The starting design was a helical minibinder of 94 residues, modelled against competence protein TfoX from the Terrabacteria group.

Target sequence, possibly a single domain: MGDKGAKLTPAATQEADALLADLAPLNEPLHHRKMFGGYGIFADDTMFGLVDSTGRPHLKVDETTQPEYEAAGATRHGRMPYWSIPSQVRADEAALIQWARRAVSAARRARQ

Starting binder: SEEEEREAQRLIKQAQKRLRREFKKMLKKVLKEMGVKDTKRIIRLAYAQRDDFIAVLINKYLSKNGDRLDIDELAERVRDDMRDFIREIVRDNR

Computed backbone of the complex, before any changes:
Amino acid sequence: MGDKGAKLTPAATQEADALLADLAPLNEPLHHRKMFGGYGIFADDTMFGLVDSTGRPHLKVDETTQPEYEAAGATRHGRMPYWSIPSQVRADEAALIQWARRAVSAARRARQ
Amino acid sequence: SEEEEREAQRLIKQAQKRLRREFKKMLKKVLKEMGVKDTKRIIRLAYAQRDDFIAVLINKYLSKNGDRLDIDELAERVRDDMRDFIREIVRDNR
């Protein structure tokens, strides 16, 4: 009984849509794809973000960006290399784009 | 602890390797079942998303099962999710 998969919540769908809209200045071909109660966030074929089932957005992190996520109080999503977007970054248009651009770069390096 | 983190990473790598094999088998099965004729682009798109999807599956399994990771049980439990993910990619791109 406790093995039911997480269902998409309105919060997760709302945040995935809002995040894509707010990331438009990246000038990347963005889309999202449903993934087990949440969304993966893609630039072309590369996943660089996720929104979890509770609607919390995360970005791909590597060793070069991890210290600033830790300093800002972000939390890692389970054991995945995705960390929550700090609320002050999520609310700041320029900061959001700067952090997202680094996440896209990190995700693309990881695929090579 | 560092030792616990390294052991968890080893187990996760083993699980990833097993699920990549299962993904390959399932992709072939789904393409055949759905009668896809021009498979090259769909295979490329599926493999481009494969490792991200596998990471999500492993993370979900671990969140339900704590620190215990039985790779055979994992492969069995995620089989339907893997099939559905692959079918969605094929459906969206044929």

Helices 2 and 3 of the binder formed most of the interface. Binder F53, V56, L57 and D81 gathered around target loop residue F36, with V56 also reaching target M35 and M80. Binder Q49, F85, E88 and D92 surrounded target R33 on a strand, while binder E5, I12 and N59 met target R79 on another loop.

All structures and effects were computed rather than measured, each effect coming from a comparison of predicted interfaces. Each variant was built on and judged against the baseline, the best design up to that point.

## F85->H

Binder F85, on helix 3, lay against target R33 and M35. Swapping it for histidine was predicted to weaken binding greatly, and the baseline stood. The variant could not be placed reliably on the target. A smaller, more polar ring probably made a poor partner for methionine and the hydrocarbon stem of arginine.

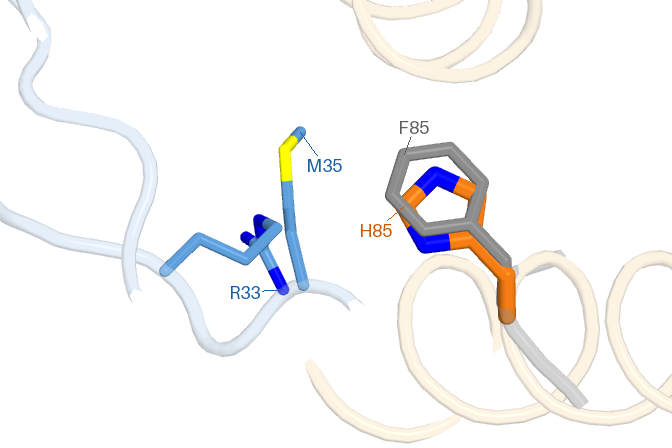
F85->H laid onto the baseline pose, with the old side chain in gray, the new one in orange and target R33 and M35 in blue. Dashes in these pictures mark polar contacts in a single prediction; the description keeps to bonds found in a majority of the models.

## N59->D

On helix 2, binder N59 hydrogen-bonded to the backbone of target R79 and touched target M80. The aspartate variant ranked lower and was dropped. Its position on the target was uncertain. Aspartate has much the same shape as asparagine but lacks the amide donor, which may have cost the backbone bond.

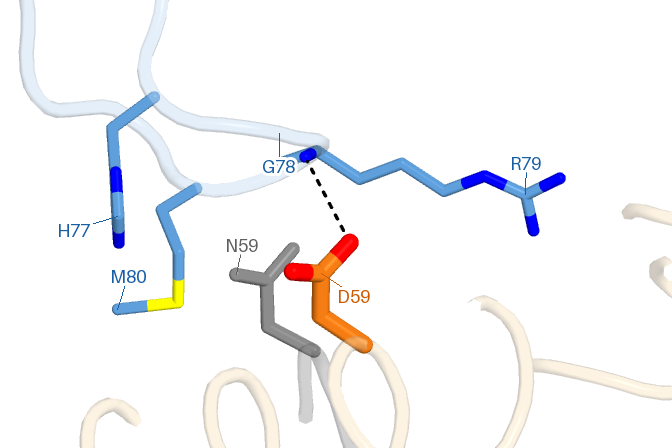
N59->D beside target H77, G78, R79 and M80.

## A48->W

Binder A48, on helix 2, rested against target D45 and made a backbone hydrogen bond to target R111. The calculation strongly disfavored tryptophan, so alanine stayed. No dependable binding arrangement emerged, plausibly because the helix passed too close to the target here to admit a bulky ring.

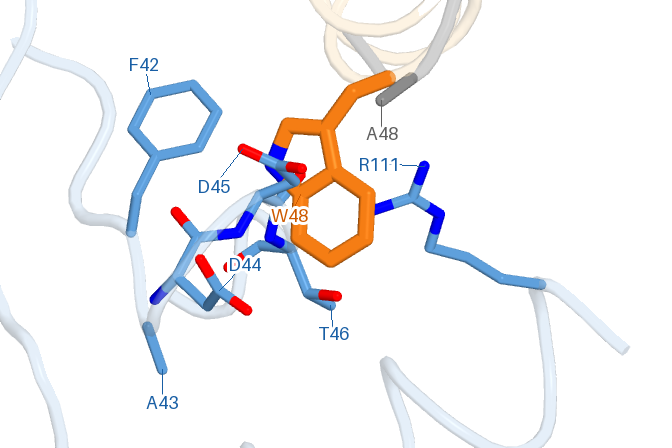
A48->W laid onto the baseline pose, with target F42, D45, R111 and nearby residues.

## A8->L

Binder A8, on helix 1, only grazed target R79. Leucine was predicted to strengthen binding, and this variant became the baseline. L8 settled against target R79, while binder I12 lost its contact there. The longer nonpolar side chain probably covered the arginine's stem better than a methyl group could.

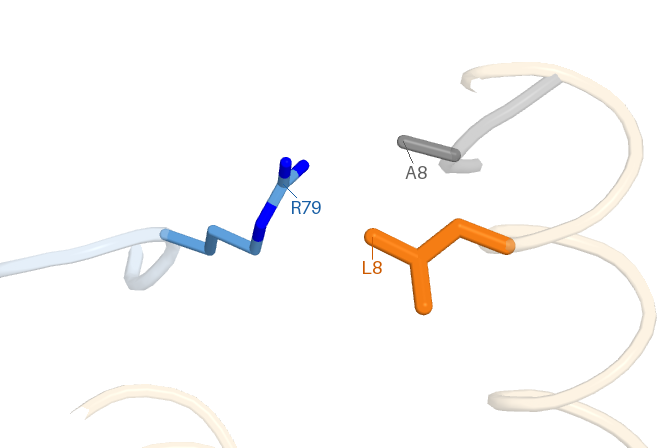
A8->L next to target R79.

## L62->R

Binder L62, on helix 2, was in marginal contact with target R79. With arginine there, the variant ranked far lower and was discarded. R62 pressed against target R79, bringing two positive charges together, and their repulsion likely outweighed the added packing.

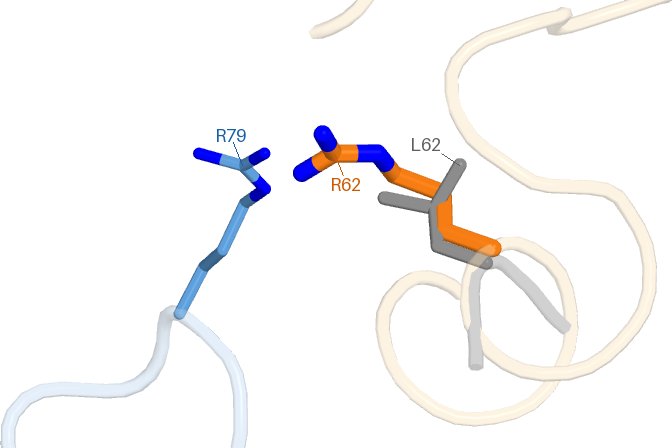
L62->R and target R79.

## R77->F + V78->A

Neither of these helix 3 residues held a steady target contact in the baseline, although binder R77 had paired with target D3 in the starting model. Together the swaps were predicted to stabilize the complex, and both were carried forward. The new side chains also made no consistent contact, but binder E88 now leaned on target K34. The contacts did not clearly explain the gain, and neither swap could be credited alone.

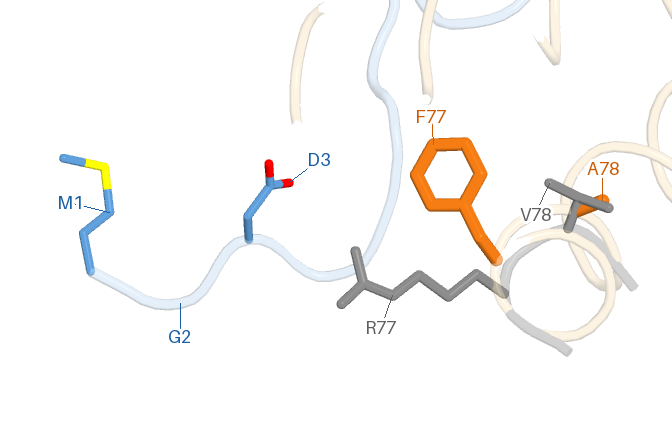
R77->F + V78->A, shown with target M1, G2 and D3.

## D67->N + D81->A

Binder D67, in a loop, formed a salt bridge with target R79, and binder D81, on helix 3, touched target F36. The double swap left the ranking about the same and was not kept. N67 only brushed target R79, while A81 still met target F36. That ring gained binder F77 as a neighbor and lost binder V56. Either the salt bridge mattered little or the other changes offset its loss.

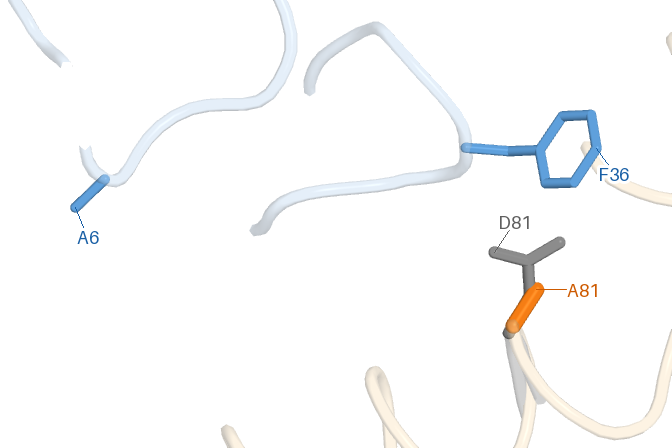
The D81->A swap with target A6 and F36.

## V56->S

Binder V56, on helix 2, sat among target M35, F36 and M80. Serine was predicted to destabilize the complex severely, and valine was retained. Of those three, S56 reached only M80. Binder F53 picked up target M35, and binder E88 left target K34. A small hydroxyl side chain probably left this hydrophobic cluster underfilled.

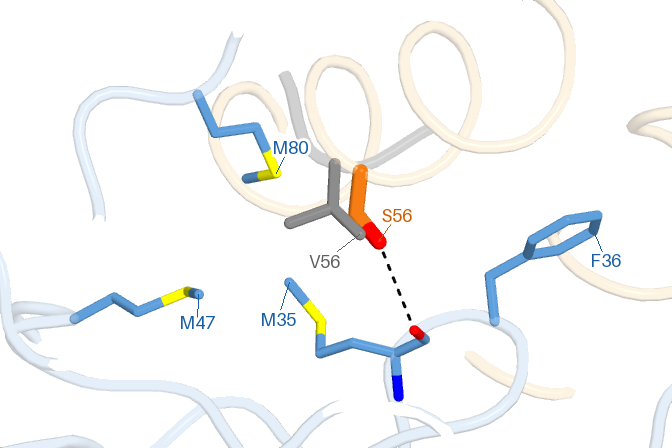
V56->S amid target M35, F36, M47 and M80.

## Q49->F + D67->E

Binder Q49, on helix 2, hydrogen-bonded to target H31 and R33 and touched target F42, while binder D67 paired with target R79. This combination ranked far below the baseline and was set aside. The binder adopted a different pose, with F49 against target P81 and E67 in a salt bridge with target R33. Disruption of the original arrangement likely explained the drop, but neither swap could be singled out.

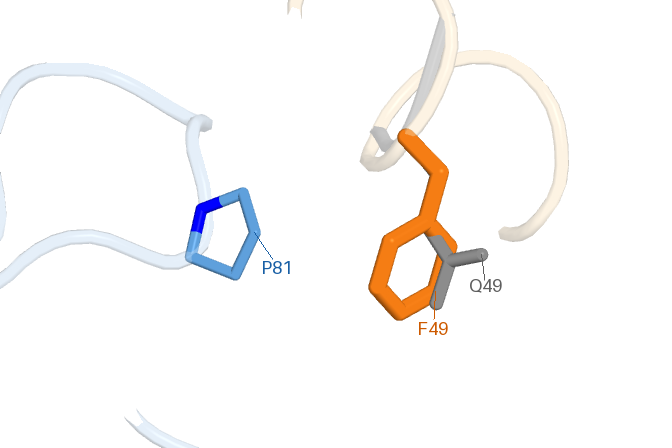
Q49->F and target P81, with the old binder laid onto the new pose.

## L57->G

Binder L57, on helix 2, was one of the side chains enclosing target F36. Glycine was strongly favored by the calculation and entered the baseline. G57 hardly reached target F36, but binder F77 and A78 now both packed against that ring. Binder K60 gained a hydrogen bond to target S53, and binder E88 lost target K34. Glycine usually costs helix stability, so the likely benefit was room: removing leucine may have let the target's ring settle against helix 3.

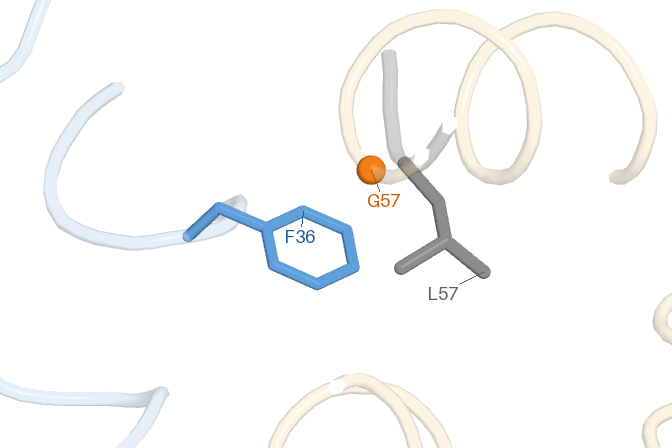
L57->G beside target F36.

## F77->N

Binder F77 now flanked target F36 from helix 3. Asparagine made little difference to predicted binding, and the baseline was unchanged. N77 had no lasting target contact, and binder K60 lost its bond to target S53. New contacts may have compensated: binder D80 met target K4, while binder D84 touched target D3 and hydrogen-bonded to the backbone of target K4.

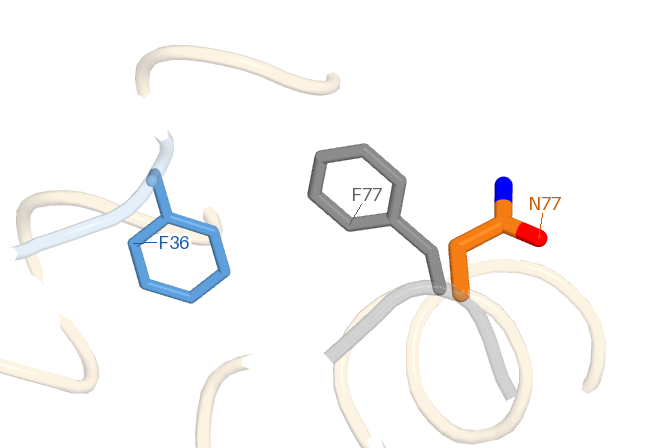
F77->N with target F36.

## N59->Y + D81->A

Binder N59 bonded to the backbone of target R79 and touched target M80, and binder D81 adjoined target F36. The pair of swaps was predicted to weaken binding and was rejected. Y59 lay against target R79 and M80 without the hydrogen bond, while A81 kept its contact. Binder D52 and V56 gained interactions with target M47, as did binder D67 with target R79, but V56 lost target M80 and binder K60 lost target S53. As with N59->D, the missing amide was a plausible cause, though it was not isolated here.

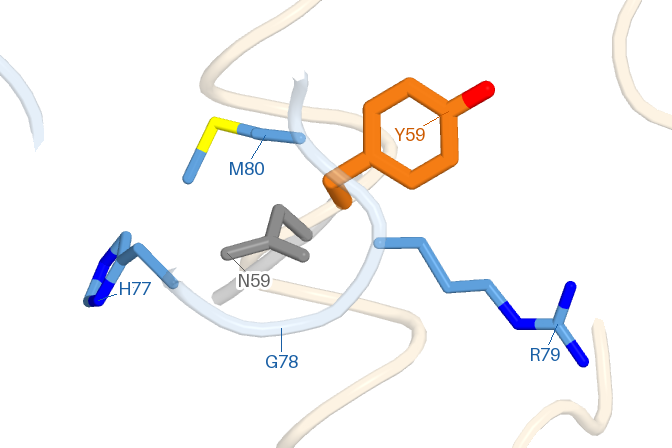
The N59->Y swap with target H77, G78, R79 and M80.

## F53->L

Binder F53, on helix 2, rested on target F36. The leucine variant ranked about level with the baseline and was not adopted. L53 touched both target M35 and F36, and binder E88 gained a hydrogen bond to the backbone of target K34. Hydrophobic bulk seemed sufficient here, even without an aromatic ring.

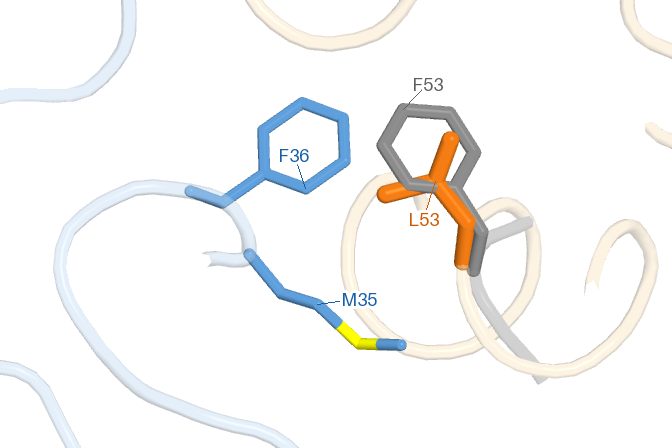
F53->L near target M35 and F36.

## D81->A + D84->E

On helix 3, binder D81 contacted target F36, whereas binder D84 had no regular target partner. The calculation had no real preference, so both aspartates stayed. A81 still met target F36, E84 skimmed target K34, and binder E88 bonded to that lysine's backbone. The contact with the ring apparently needed no carboxylate.

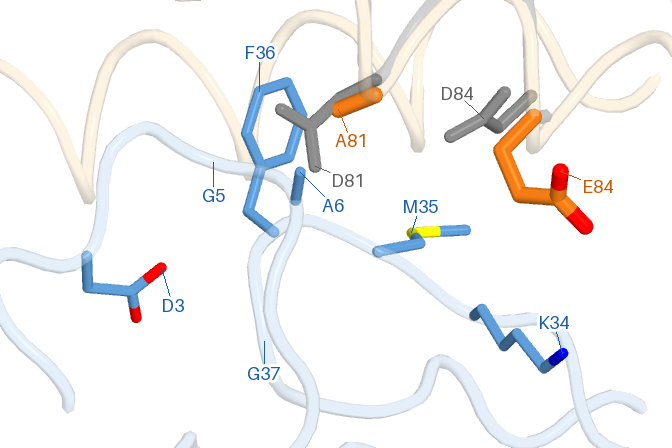
D81->A + D84->E with target D3, A6, K34, F36 and their neighbors.

## Q49->K

Binder Q49 hydrogen-bonded to target R33 and lay against target F42. With lysine, predicted binding was essentially unchanged, and the swap was not carried forward. K49 stretched along target H31, R33 and F42 and formed a salt bridge with target D45. That attraction may have been cancelled by the nearby positive charge of target R33.

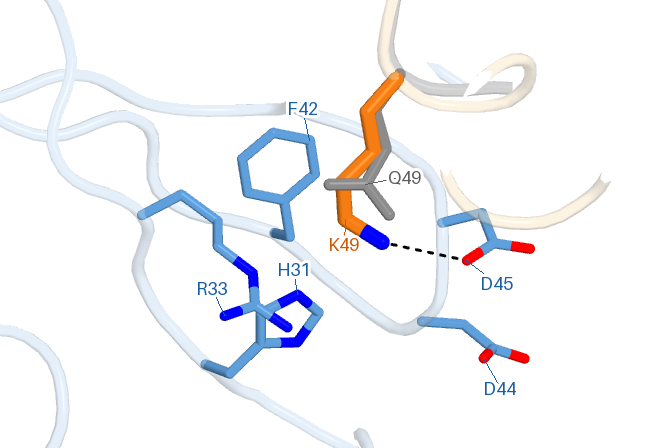
Q49->K among target H31, R33, F42, D44 and D45.

## Q49->W + D81->H

In the baseline, binder Q49 engaged target R33 and F42, and binder D81 bordered target F36. This variant ranked much the same, leaving the baseline in place. W49 covered target H31, R33, F42 and D45, and H81 touched target A6 and F36. Binder E88 bonded to the backbone of target K34, while binder I89 lost contact with target R33. Broader packing may have replaced the glutamine's hydrogen bond. An aromatic residue at binder position 49 was therefore unlikely to be the whole explanation for Q49->F + D67->E.

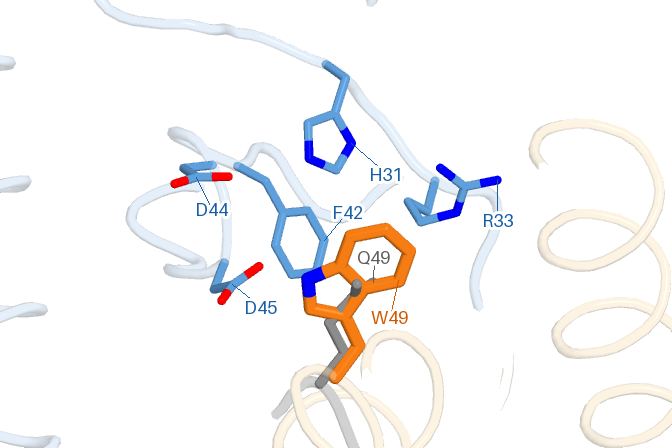
The Q49->W swap with target H31, R33, F42, D44 and D45.

## L8->M

Binder L8, on helix 1, by now made only glancing contact with target R79. Methionine was predicted neither to stabilize nor to destabilize the complex appreciably, and leucine remained. M8 touched the arginine just as lightly, suggesting that either nonpolar side chain suited this edge of the interface.

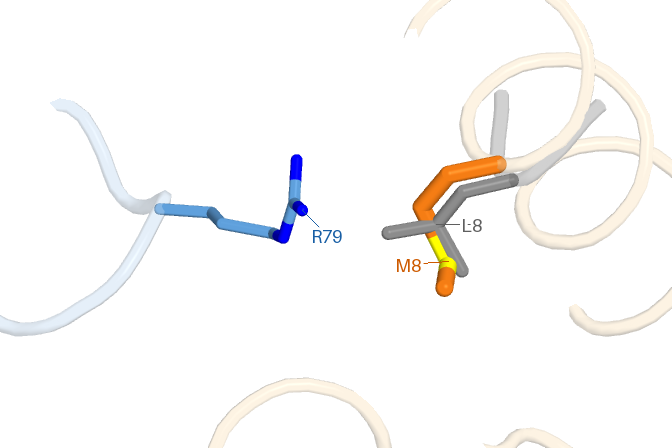
L8->M alongside target R79.

## D81->W

Binder D81 sat beside target F36 on the face of helix 3. Tryptophan ranked on a par with it and was not taken up. W81 spread across target A6, K7, F36 and G37. Binder K60 also reached target F36, and binder E88 bonded to the backbone of target K34. The position seemed to have spare room, though the contacts did not explain why filling it brought no gain.

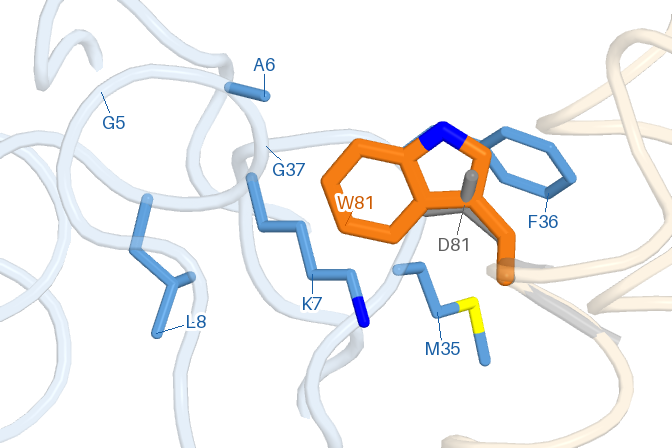
D81->W with target A6, K7, F36, G37 and adjacent residues.

## The best design and what the target favors

The best design carried A8->L + L57->G + R77->F + V78->A. It ranked far higher than the start, and its interface was predicted with confidence.

Final binder: SEEEERELQRLIKQAQKRLRREFKKMLKKVLKEMGVKDTKRIIRLAYAQRDDFIAVGINKYLSKNGDRLDIDELAEFARDDMRDFIREIVRDNR

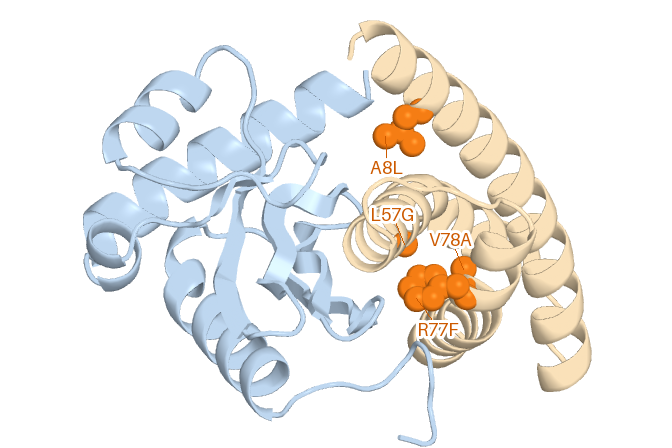
The whole final complex, with the target in pale blue, the binder in pale orange and the side chains that differ from the start as orange spheres.

The predictions favored a closely fitted nonpolar surface over target M35, F36 and M80. Binder V56 and F85 appeared central, since a more polar swap at either carried a large penalty. Space mattered too: glycine was much preferred to leucine at binder position 57, in a design where F77 and A78 could receive target F36, and alanine was much preferred to tryptophan at position 48.

Around target R79, the calculation favored a nonpolar side chain larger than alanine at binder position 8 and an asparagine at 59 to bond with the target backbone. Acidic residues met both target arginines, with binder E5 and D67 at R79 and binder E88 and D92 at R33, although none was varied alone. Binder position 53 accepted leucine, and positions 49, 77 and 81 tolerated quite different side chains without improvement.

The predictions argued against polar replacements at binder positions 56 and 85, bulk at 48 and 57, loss of the amide at 59, the combination Q49->F + D67->E, and a positive charge at 62 facing target R79.